A nanobody against an SH3b domain-containing protein from Ruminococcus albus

The surface this nanobody covers on its target, an SH3b domain-containing protein from Ruminococcus albus, is made mostly of strands and loops. It offers a patch of aromatic and aliphatic side chains, a loop bearing an aspartate and an asparagine, and a short strand with backbone available for hydrogen bonding. All structures and outcomes described here come from computation, not from measurement.

Target sequence: MANFKRRVLSAAVSLLMFGTAAGTAAGTACVVSQPITASAYTSWGGYNSPTYIKAKSGLNMRTGAGTNYKKITAIPYGTWVTTTRLSDNGWAYVTYKTKKKTYYGWIFLNNAQYAEVYLD

Starting nanobody sequence: QVQLVESGGGLVQAGGTLKLSCAASGSISSFFTLAWYRQAPGKQRELVASILSFGRIKYADSVKGRFTISKDNAENTLYLRMNSLKPEDTAVYYCKATRATPDSRTDYWGQGTQVTVSS

Modelled complex:
Amino acid sequence: MANFKRRVLSAAVSLLMFGTAAGTAAGTACVVSQPITASAYTSWGGYNSPTYIKAKSGLNMRTGAGTNYKKITAIPYGTWVTTTRLSDNGWAYVTYKTKKKTYYGWIFLNNAQYAEVYLD
Amino acid sequence: QVQLVESGGGLVQAGGTLKLSCAASGSISSFFTLAWYRQAPGKQRELVASILSFGRIKYADSVKGRFTISKDNAENTLYLRMNSLKPEDTAVYYCKATRATPDSRTDYWGQGTQVTVSS
């Protein structure tokens, strides 16, 4: 019921590995970065950004930033919502107000193809 | 596989200006996030500036008003213009690109370029 306004501390998902690749003829000072793939995410708050739902079929809102999280509701195409958090895996935590109820949850942005977050 | 190569670092006097470049081997328009990080000796790597695919920009408080992040999709290059440099800006600067799917992200990092600001 009464919940929390807990600042999400950024999780230390900054496993930043600079692999040393000795694949060059020089060999001695070569530093090669390797891609890092992760399913965990971190998020940041402090936003109050108008966000427009562009996906023509609407967009599912979920309890977390991933498709493995439960659906809360669907937001119709053409709806304006407010982004309050962003995740490093391309999701936005939004406030979706309807005449009956206010919903809070995560939507996938798909690089602004599904939803566009505007500067505040 | 995407490769990122930073350039433009060097030695500069306090108050000076540098422009860093990060050339990508593929299209940068496909990334959700492009960012500059830096790491000074003995310190943790920290975010300096980021730009999201939809144009949202974020700066570390320590660089606001002095640094400007930008990108050029046609040239597949991310930039960091650094004005009013201070000795505390001395660090290795890294380019990062993030590709996101609904269930994962992949981070690509450059090798870094040294920036040294003398007093």

Numbering is sequential along each chain and follows no antibody scheme. At the start, the binder's CDR1 lies against target Gly90, Leu109 and Asn111, while CDR2 covers target Tyr47, Leu86, Val117 and Leu119. CDR3 reaches target Thr67, Asp88, Asn89, Trp91 and Phe108, then runs alongside target residues Pro35 to Ala38. Each variant is made from, and compared with, the best design so far, called the parent.

Arg56→Phe, in CDR2, is favored by the calculation. The arginine rests on target Tyr47 and Leu119, hydrogen-bonds to Ser49 and forms a salt bridge with Asp120. Phenylalanine gives up the polar links, keeps the packing and adds target Leu86, which suggests that this largely nonpolar patch suits a ring better than a charge. The swap is carried forward.

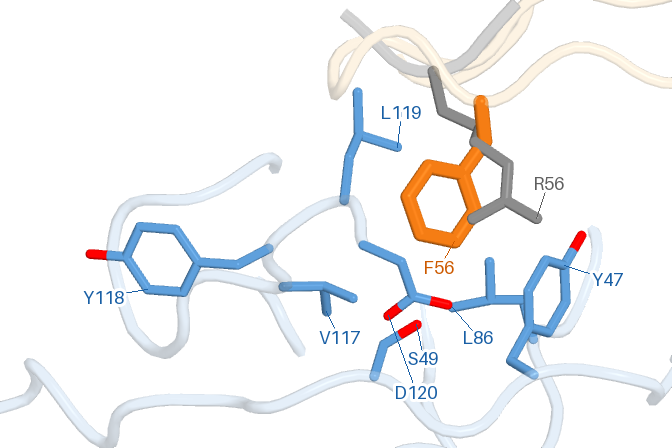
Arg56→Phe near target Tyr47, Ser49, Leu86, Leu119 and Asp120, with the old side chain gray, the new one orange and target residues blue. Dashes in these pictures mark polar contacts in a single prediction; the text follows the consensus of the predictions, so the two can differ.

Asp107→Leu, in CDR3, is inferior by the score. The aspartate's backbone pairs with that of target Ile36, whereas the leucine only grazes target Val32. The binder shifts, and its neighboring residues lose their hold on target Pro35, Thr37 and Ala38. Since the original bond uses the main chain, the side chain may matter through the shape it gives the loop.

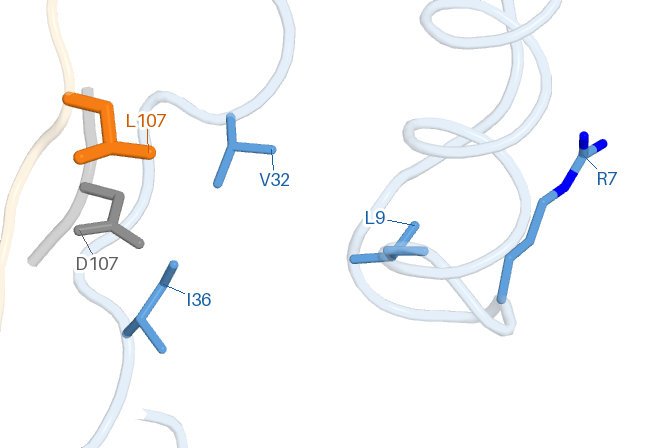
Asp107→Leu with target Arg7, Leu9, Val32 and Ile36.

The calculation disfavors Pro102→Tyr, in CDR3. Proline lies against target Phe108, and its backbone hydrogen-bonds to target Trp91. Tyrosine touches both and bonds to target Arg62, but the bond to Trp91 goes, the binder moves, and binder Arg105 loses its backbone pairing with target Ala38. Proline's rigidity probably counts for more than the added contacts.

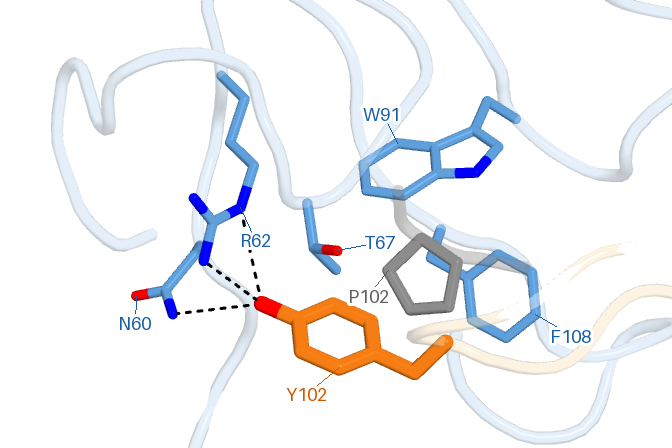
Pro102→Tyr among target Arg62, Thr67, Trp91 and Phe108.

Thr101→Met + Pro102→Tyr, both in CDR3, is far inferior by the score. In the parent, Thr101 only brushes the target, while Pro102 engages target Trp91 and Phe108. The variant cannot be placed reliably, so there are no new contacts to interpret. Methionine appears to add to the cost of tyrosine, though it is not tested alone.

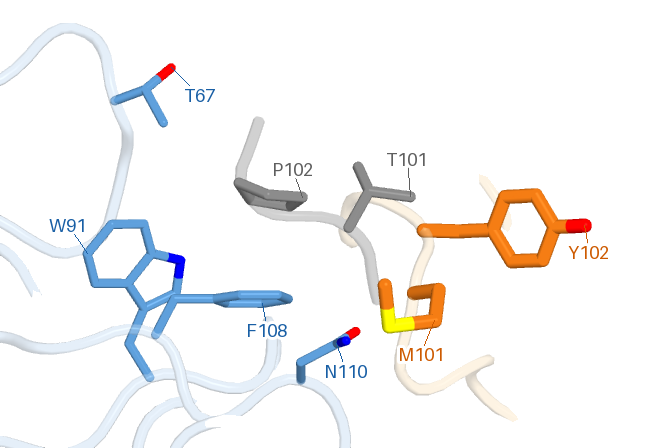
Thr101→Met + Pro102→Tyr laid onto the parent's pose, with target Thr67, Trp91 and Phe108.

Arg105→Tyr, in CDR3, is disfavored by the calculation. Arginine lies across target Asp88 and Asn89, forms a salt bridge with Asp88 and pairs its backbone with target Ala38. Tyrosine has no charge to offer, and its backbone pairs with target Gln34 instead. Binder Thr106 likewise moves from target Thr37 to Ser33, suggesting that the loop has slipped out of register.

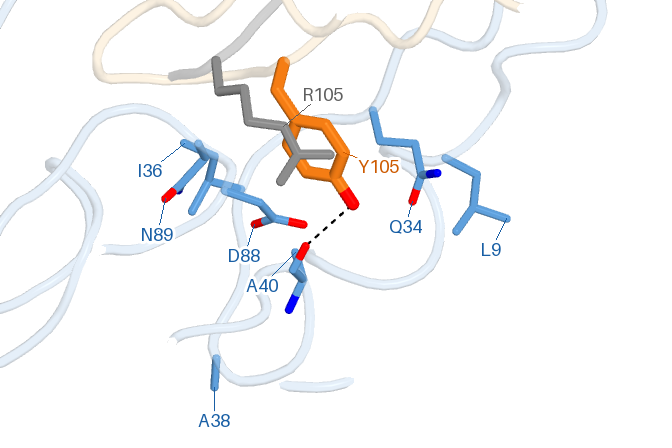
Arg105→Tyr with target Gln34, Ile36, Ala38, Asp88 and Asn89.

With Phe32→Ser + Ala100→Lys, in CDR1 and CDR3, the design is strongly disfavored by the calculation. The parent's Phe32 covers target Asp88 and Gly90, and its Ala100 meets target Asn89. No dependable complex emerges for the variant. Removing the ring or crowding in a long, charged side chain could each be responsible.

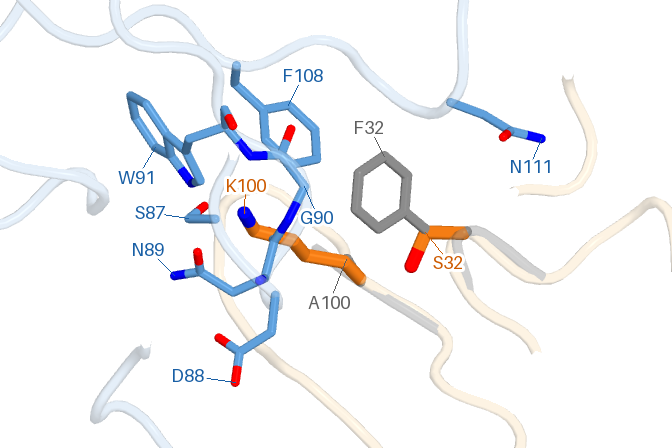
Phe32→Ser + Ala100→Lys laid onto the parent's pose, with target Asp88, Asn89 and Gly90.

Ala100→Val, in CDR3, is far superior by the score. Alanine reaches only target Asn89, while valine also meets target Gly90 and Phe108, and binder Phe32 gains contact with target Asn111. A compact, branched hydrophobic side chain seems to fill space that alanine leaves empty. This variant becomes the parent.

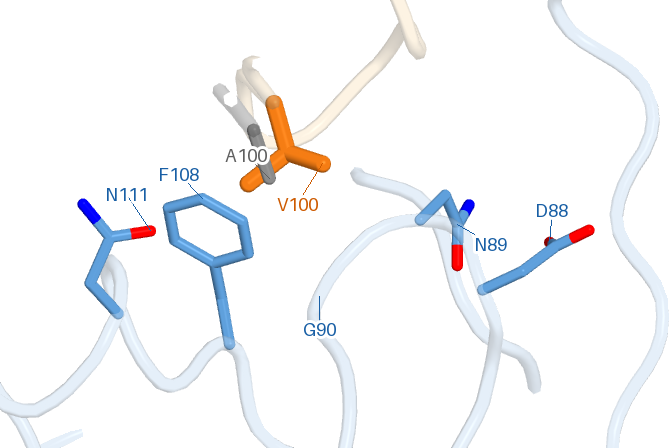
Ala100→Val beside target Asn89, Gly90, Phe108 and Asn111.

Ser53→Asp, in CDR2, is heavily disfavored by the calculation. Serine sits against target Asn111, but aspartate makes only glancing contact there and with target Ala112. As the binder moves, its Phe32 leaves Asn111 and its Phe56 leaves target Tyr118. The site may be too tight for a larger, charged group that needs to stay hydrated.

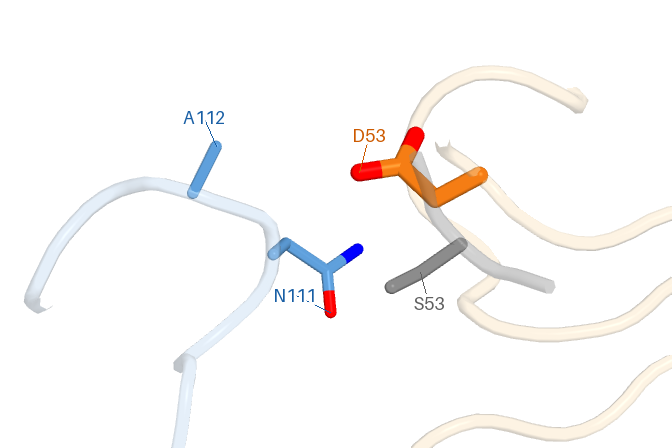
Ser53→Asp next to target Asn111 and Ala112.

Thr101→Ser, in CDR3, is about level with the parent by the score. Either residue only skims target Asn89, Trp91 and Phe108, so threonine's extra methyl group appears to contribute little. The parent keeps Thr101.

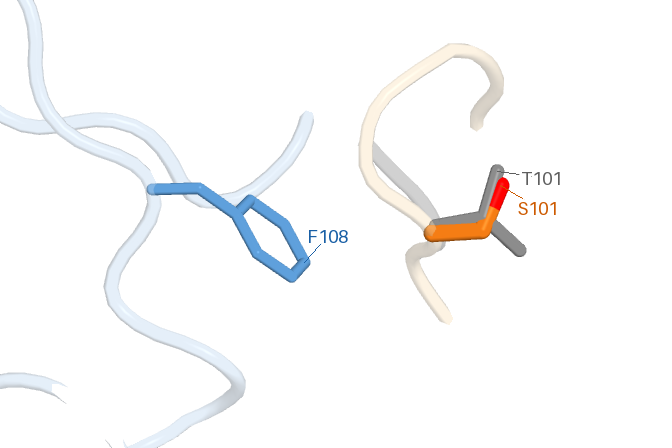
Thr101→Ser beside target Phe108.

The calculation strongly disfavors Arg105→Phe, in CDR3. Phenylalanine cannot reproduce arginine's salt bridge to target Asp88, and the variant finds no trustworthy placement on the target. Loss of the charge is a plausible cause, as with tyrosine, but the contacts do not explain why this ring costs more.

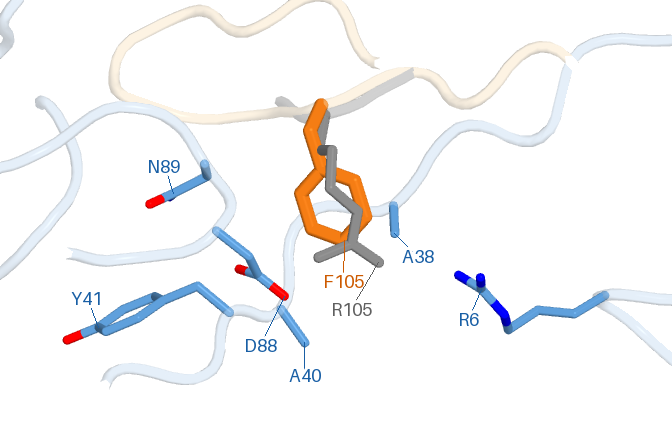
Arg105→Phe laid onto the parent's pose, with target Ala38, Ala40, Asp88 and Asn89.

Tyr108→Val, at the end of CDR3, is inferior by the score. The tyrosine rests on target Pro35, a common kind of pairing between rings, whereas valine makes no lasting contact. The shifted binder brings its Lys58 onto target Trp44 but loses hydrogen bonds to target Thr37 and Ala38. The tyrosine probably helps pin this end of the loop.

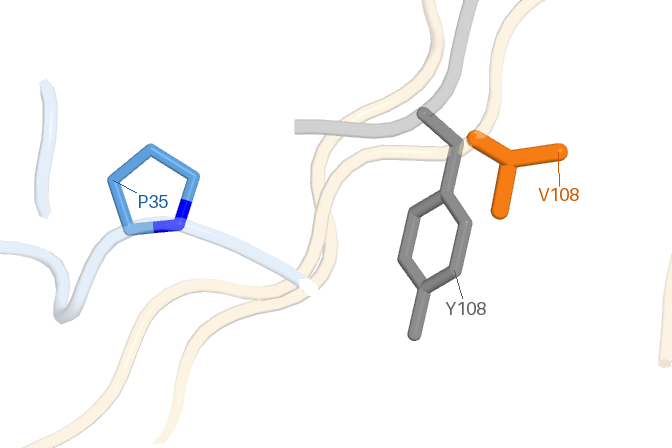
Tyr108→Val beside target Pro35.

Thr106→Glu, in CDR3, is disfavored by the calculation. Threonine hydrogen-bonds to target Thr37, while glutamate hardly engages that strand. The binder repositions, breaking the bonds from its Pro102 to target Trp91 and from its Asp103 to the backbone of target Thr67. A short hydroxyl side chain seems to fit here better than a long acid.

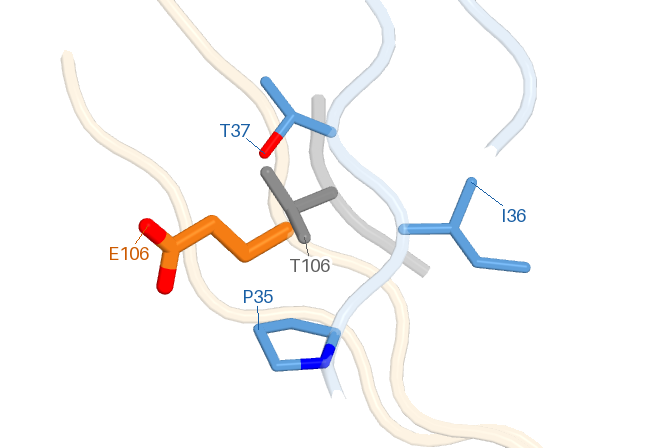
Thr106→Glu along target Pro35, Ile36 and Thr37.

Phe32→Tyr + Phe54→Leu, in CDR1 and CDR2, gives a design far inferior by the score. Tyr32 gains a hydrogen bond to the backbone of target Ser87 and stays on Gly90, but trades target Asn111 for Asp88. Leu54 keeps target Leu86 and Val117 while losing Leu109, and the binder shifts. Either the added hydroxyl or the smaller nonpolar surface could be at fault.

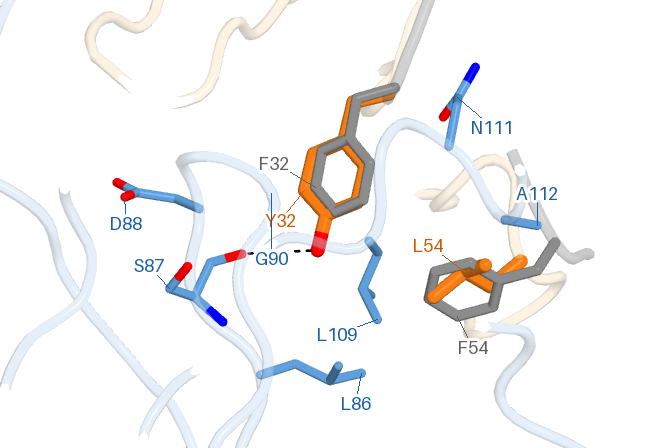
Phe32→Tyr + Phe54→Leu with target Leu86, Ser87, Asp88, Gly90, Leu109 and Asn111.

Thr33→Leu + Asp103→Ser, in CDR1 and CDR3, is superior by the score. Threonine has no stable partner, whereas leucine reaches target Asp88. Serine gives up the aspartate's hydrogen bonds to target Thr67, but binder Pro102 now pairs with that residue backbone to backbone, and binder Lys58 settles on target Trp44. The gain may reflect added packing, a better seated loop or both. The two swaps are carried forward together.

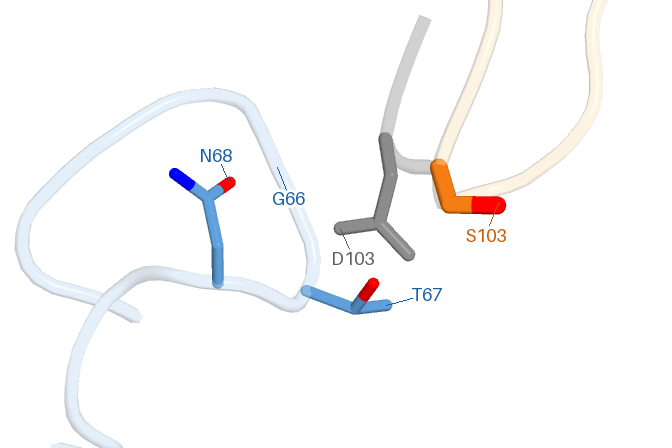
Asp103→Ser beside target Gly66, Thr67 and Asn68.

By the score, Pro102→Leu in CDR3 is inferior to the parent. Leucine touches target Thr67, Trp91 and Phe108 but lacks proline's backbone hydrogen bonds to Thr67 and Trp91. The binder shifts and loses bonds to target Thr37 and Ala38 too. As with tyrosine, bulk seems a poor substitute for proline's backbone geometry.

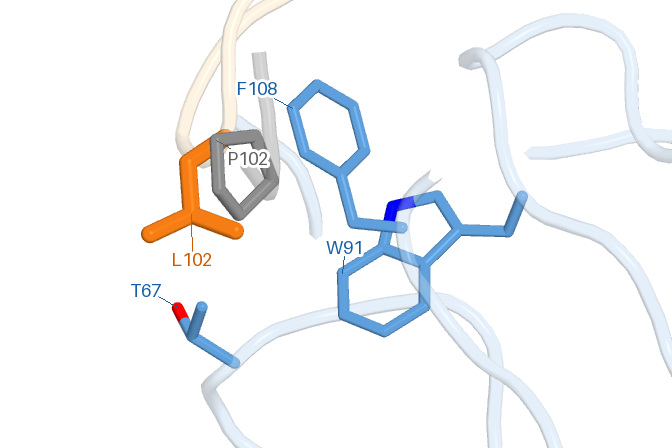
Pro102→Leu among target Thr67, Trp91 and Phe108.

Arg105→Glu, in CDR3, is disfavored by the calculation by a wide margin. In place of the salt bridge, a negative charge now sits near target Asp88, and the hydrogen bonds to target Ala38 and Ala40 disappear. Repulsion likely drives the accompanying shift, which also parts binder Val100 from target Gly90.

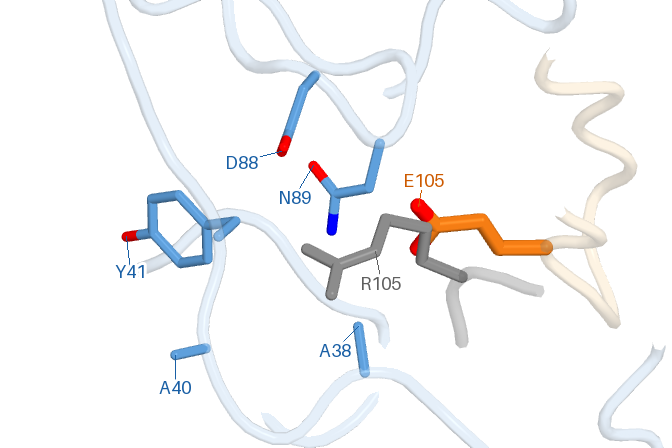
Arg105→Glu with target Ala38, Ala40, Asp88 and Asn89.

Phe56→Val + Ser104→Phe, in CDR2 and CDR3, is far inferior by the score. Valine retains target Leu86 and Leu119 but loses Tyr47, Val117 and Tyr118. Serine lightly touches target Thr37 and Ala38, whereas the new phenylalanine lies on target Gln34 and Pro35, and CDR3 takes up a different hydrogen-bond register. Thinner packing and the displaced loop may both contribute.

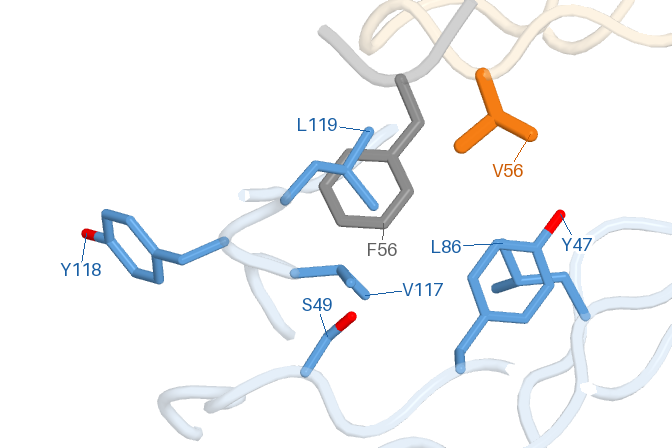
Phe56→Val with target Tyr47, Leu86, Val117, Tyr118 and Leu119.

The calculation disfavors Phe56→Arg + Arg105→Lys, in CDR2 and CDR3. Arg56 regains its bond to target Ser49 but gives up target Leu86, Val117 and Tyr118. Lys105 keeps the salt bridge to target Asp88 without the bonds to Ala38 and Ala40, and the shifted binder also loses contacts from target Pro35 to Thr37. Charge alone may not suffice at binder position 105, although reversing the earlier gain at 56 could explain the outcome by itself.

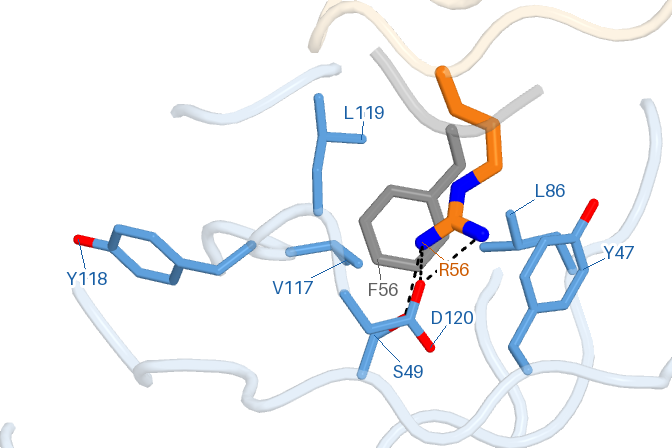
Phe56→Arg with target Tyr47, Ser49, Leu86, Val117, Tyr118 and Leu119.

Leu52→Tyr, in CDR2, proves far inferior by the score. Both side chains rest against target Trp44, so the contacts leave this large drop unexplained.

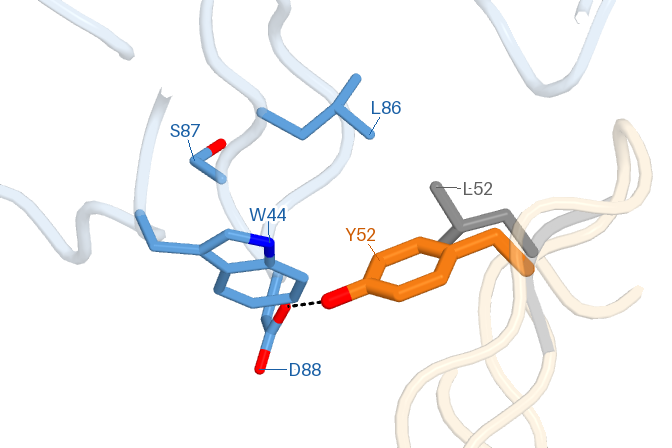
Leu52→Tyr near target Trp44, Leu86, Ser87 and Asp88.

The best design overall carries Thr33→Leu + Arg56→Phe + Ala100→Val + Asp103→Ser. It is far superior to the starting nanobody by the score, and its interface is predicted with confidence.

Final nanobody sequence: QVQLVESGGGLVQAGGTLKLSCAASGSISSFFLLAWYRQAPGKQRELVASILSFGFIKYADSVKGRFTISKDNAENTLYLRMNSLKPEDTAVYYCKATRVTPSSRTDYWGQGTQVTVSS

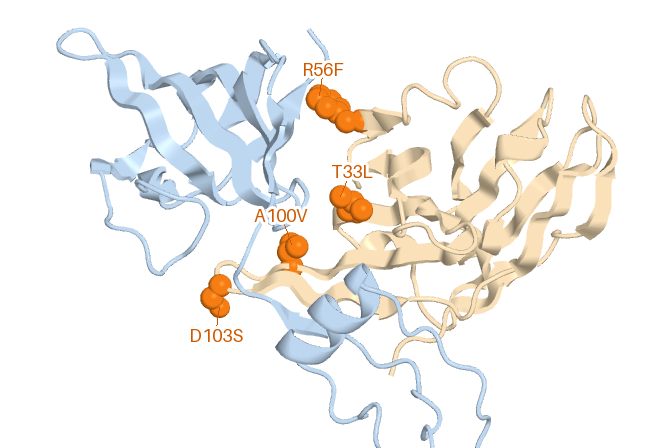
The whole final complex, with the target pale blue, the binder pale orange and the side chains that differ from the start as orange spheres.

On this target, the predictions favor nonpolar side chains sized to their sites. Binder position 56 does best with phenylalanine over target Tyr47, Leu86 and Val117 to Leu119, and position 100 with valine against target Asn89, Gly90 and Phe108. Binder Phe32 and Phe54 extend this packing, though each is changed only alongside another swap. Binder Leu33 and Ser103 are favored as a pair, and position 101 accepts serine or threonine.

The predictions also favor a CDR3 that stays in register with the target strand from Ile36 to Ala38. In the binder, that means rigid Pro102, Arg105 facing target Asp88, the hydroxyl-bearing Thr106, Asp107 paired through its backbone with target Ile36, and the ring of Tyr108 on target Pro35. They disfavor bulky replacements at binder position 102, aromatic or acidic residues at 105, acids at 53 or 106, leucine at 107, valine at 108 and tyrosine at 52. Every variant that shifts the binder on the target is disfavored, even when it gains new contacts along the way.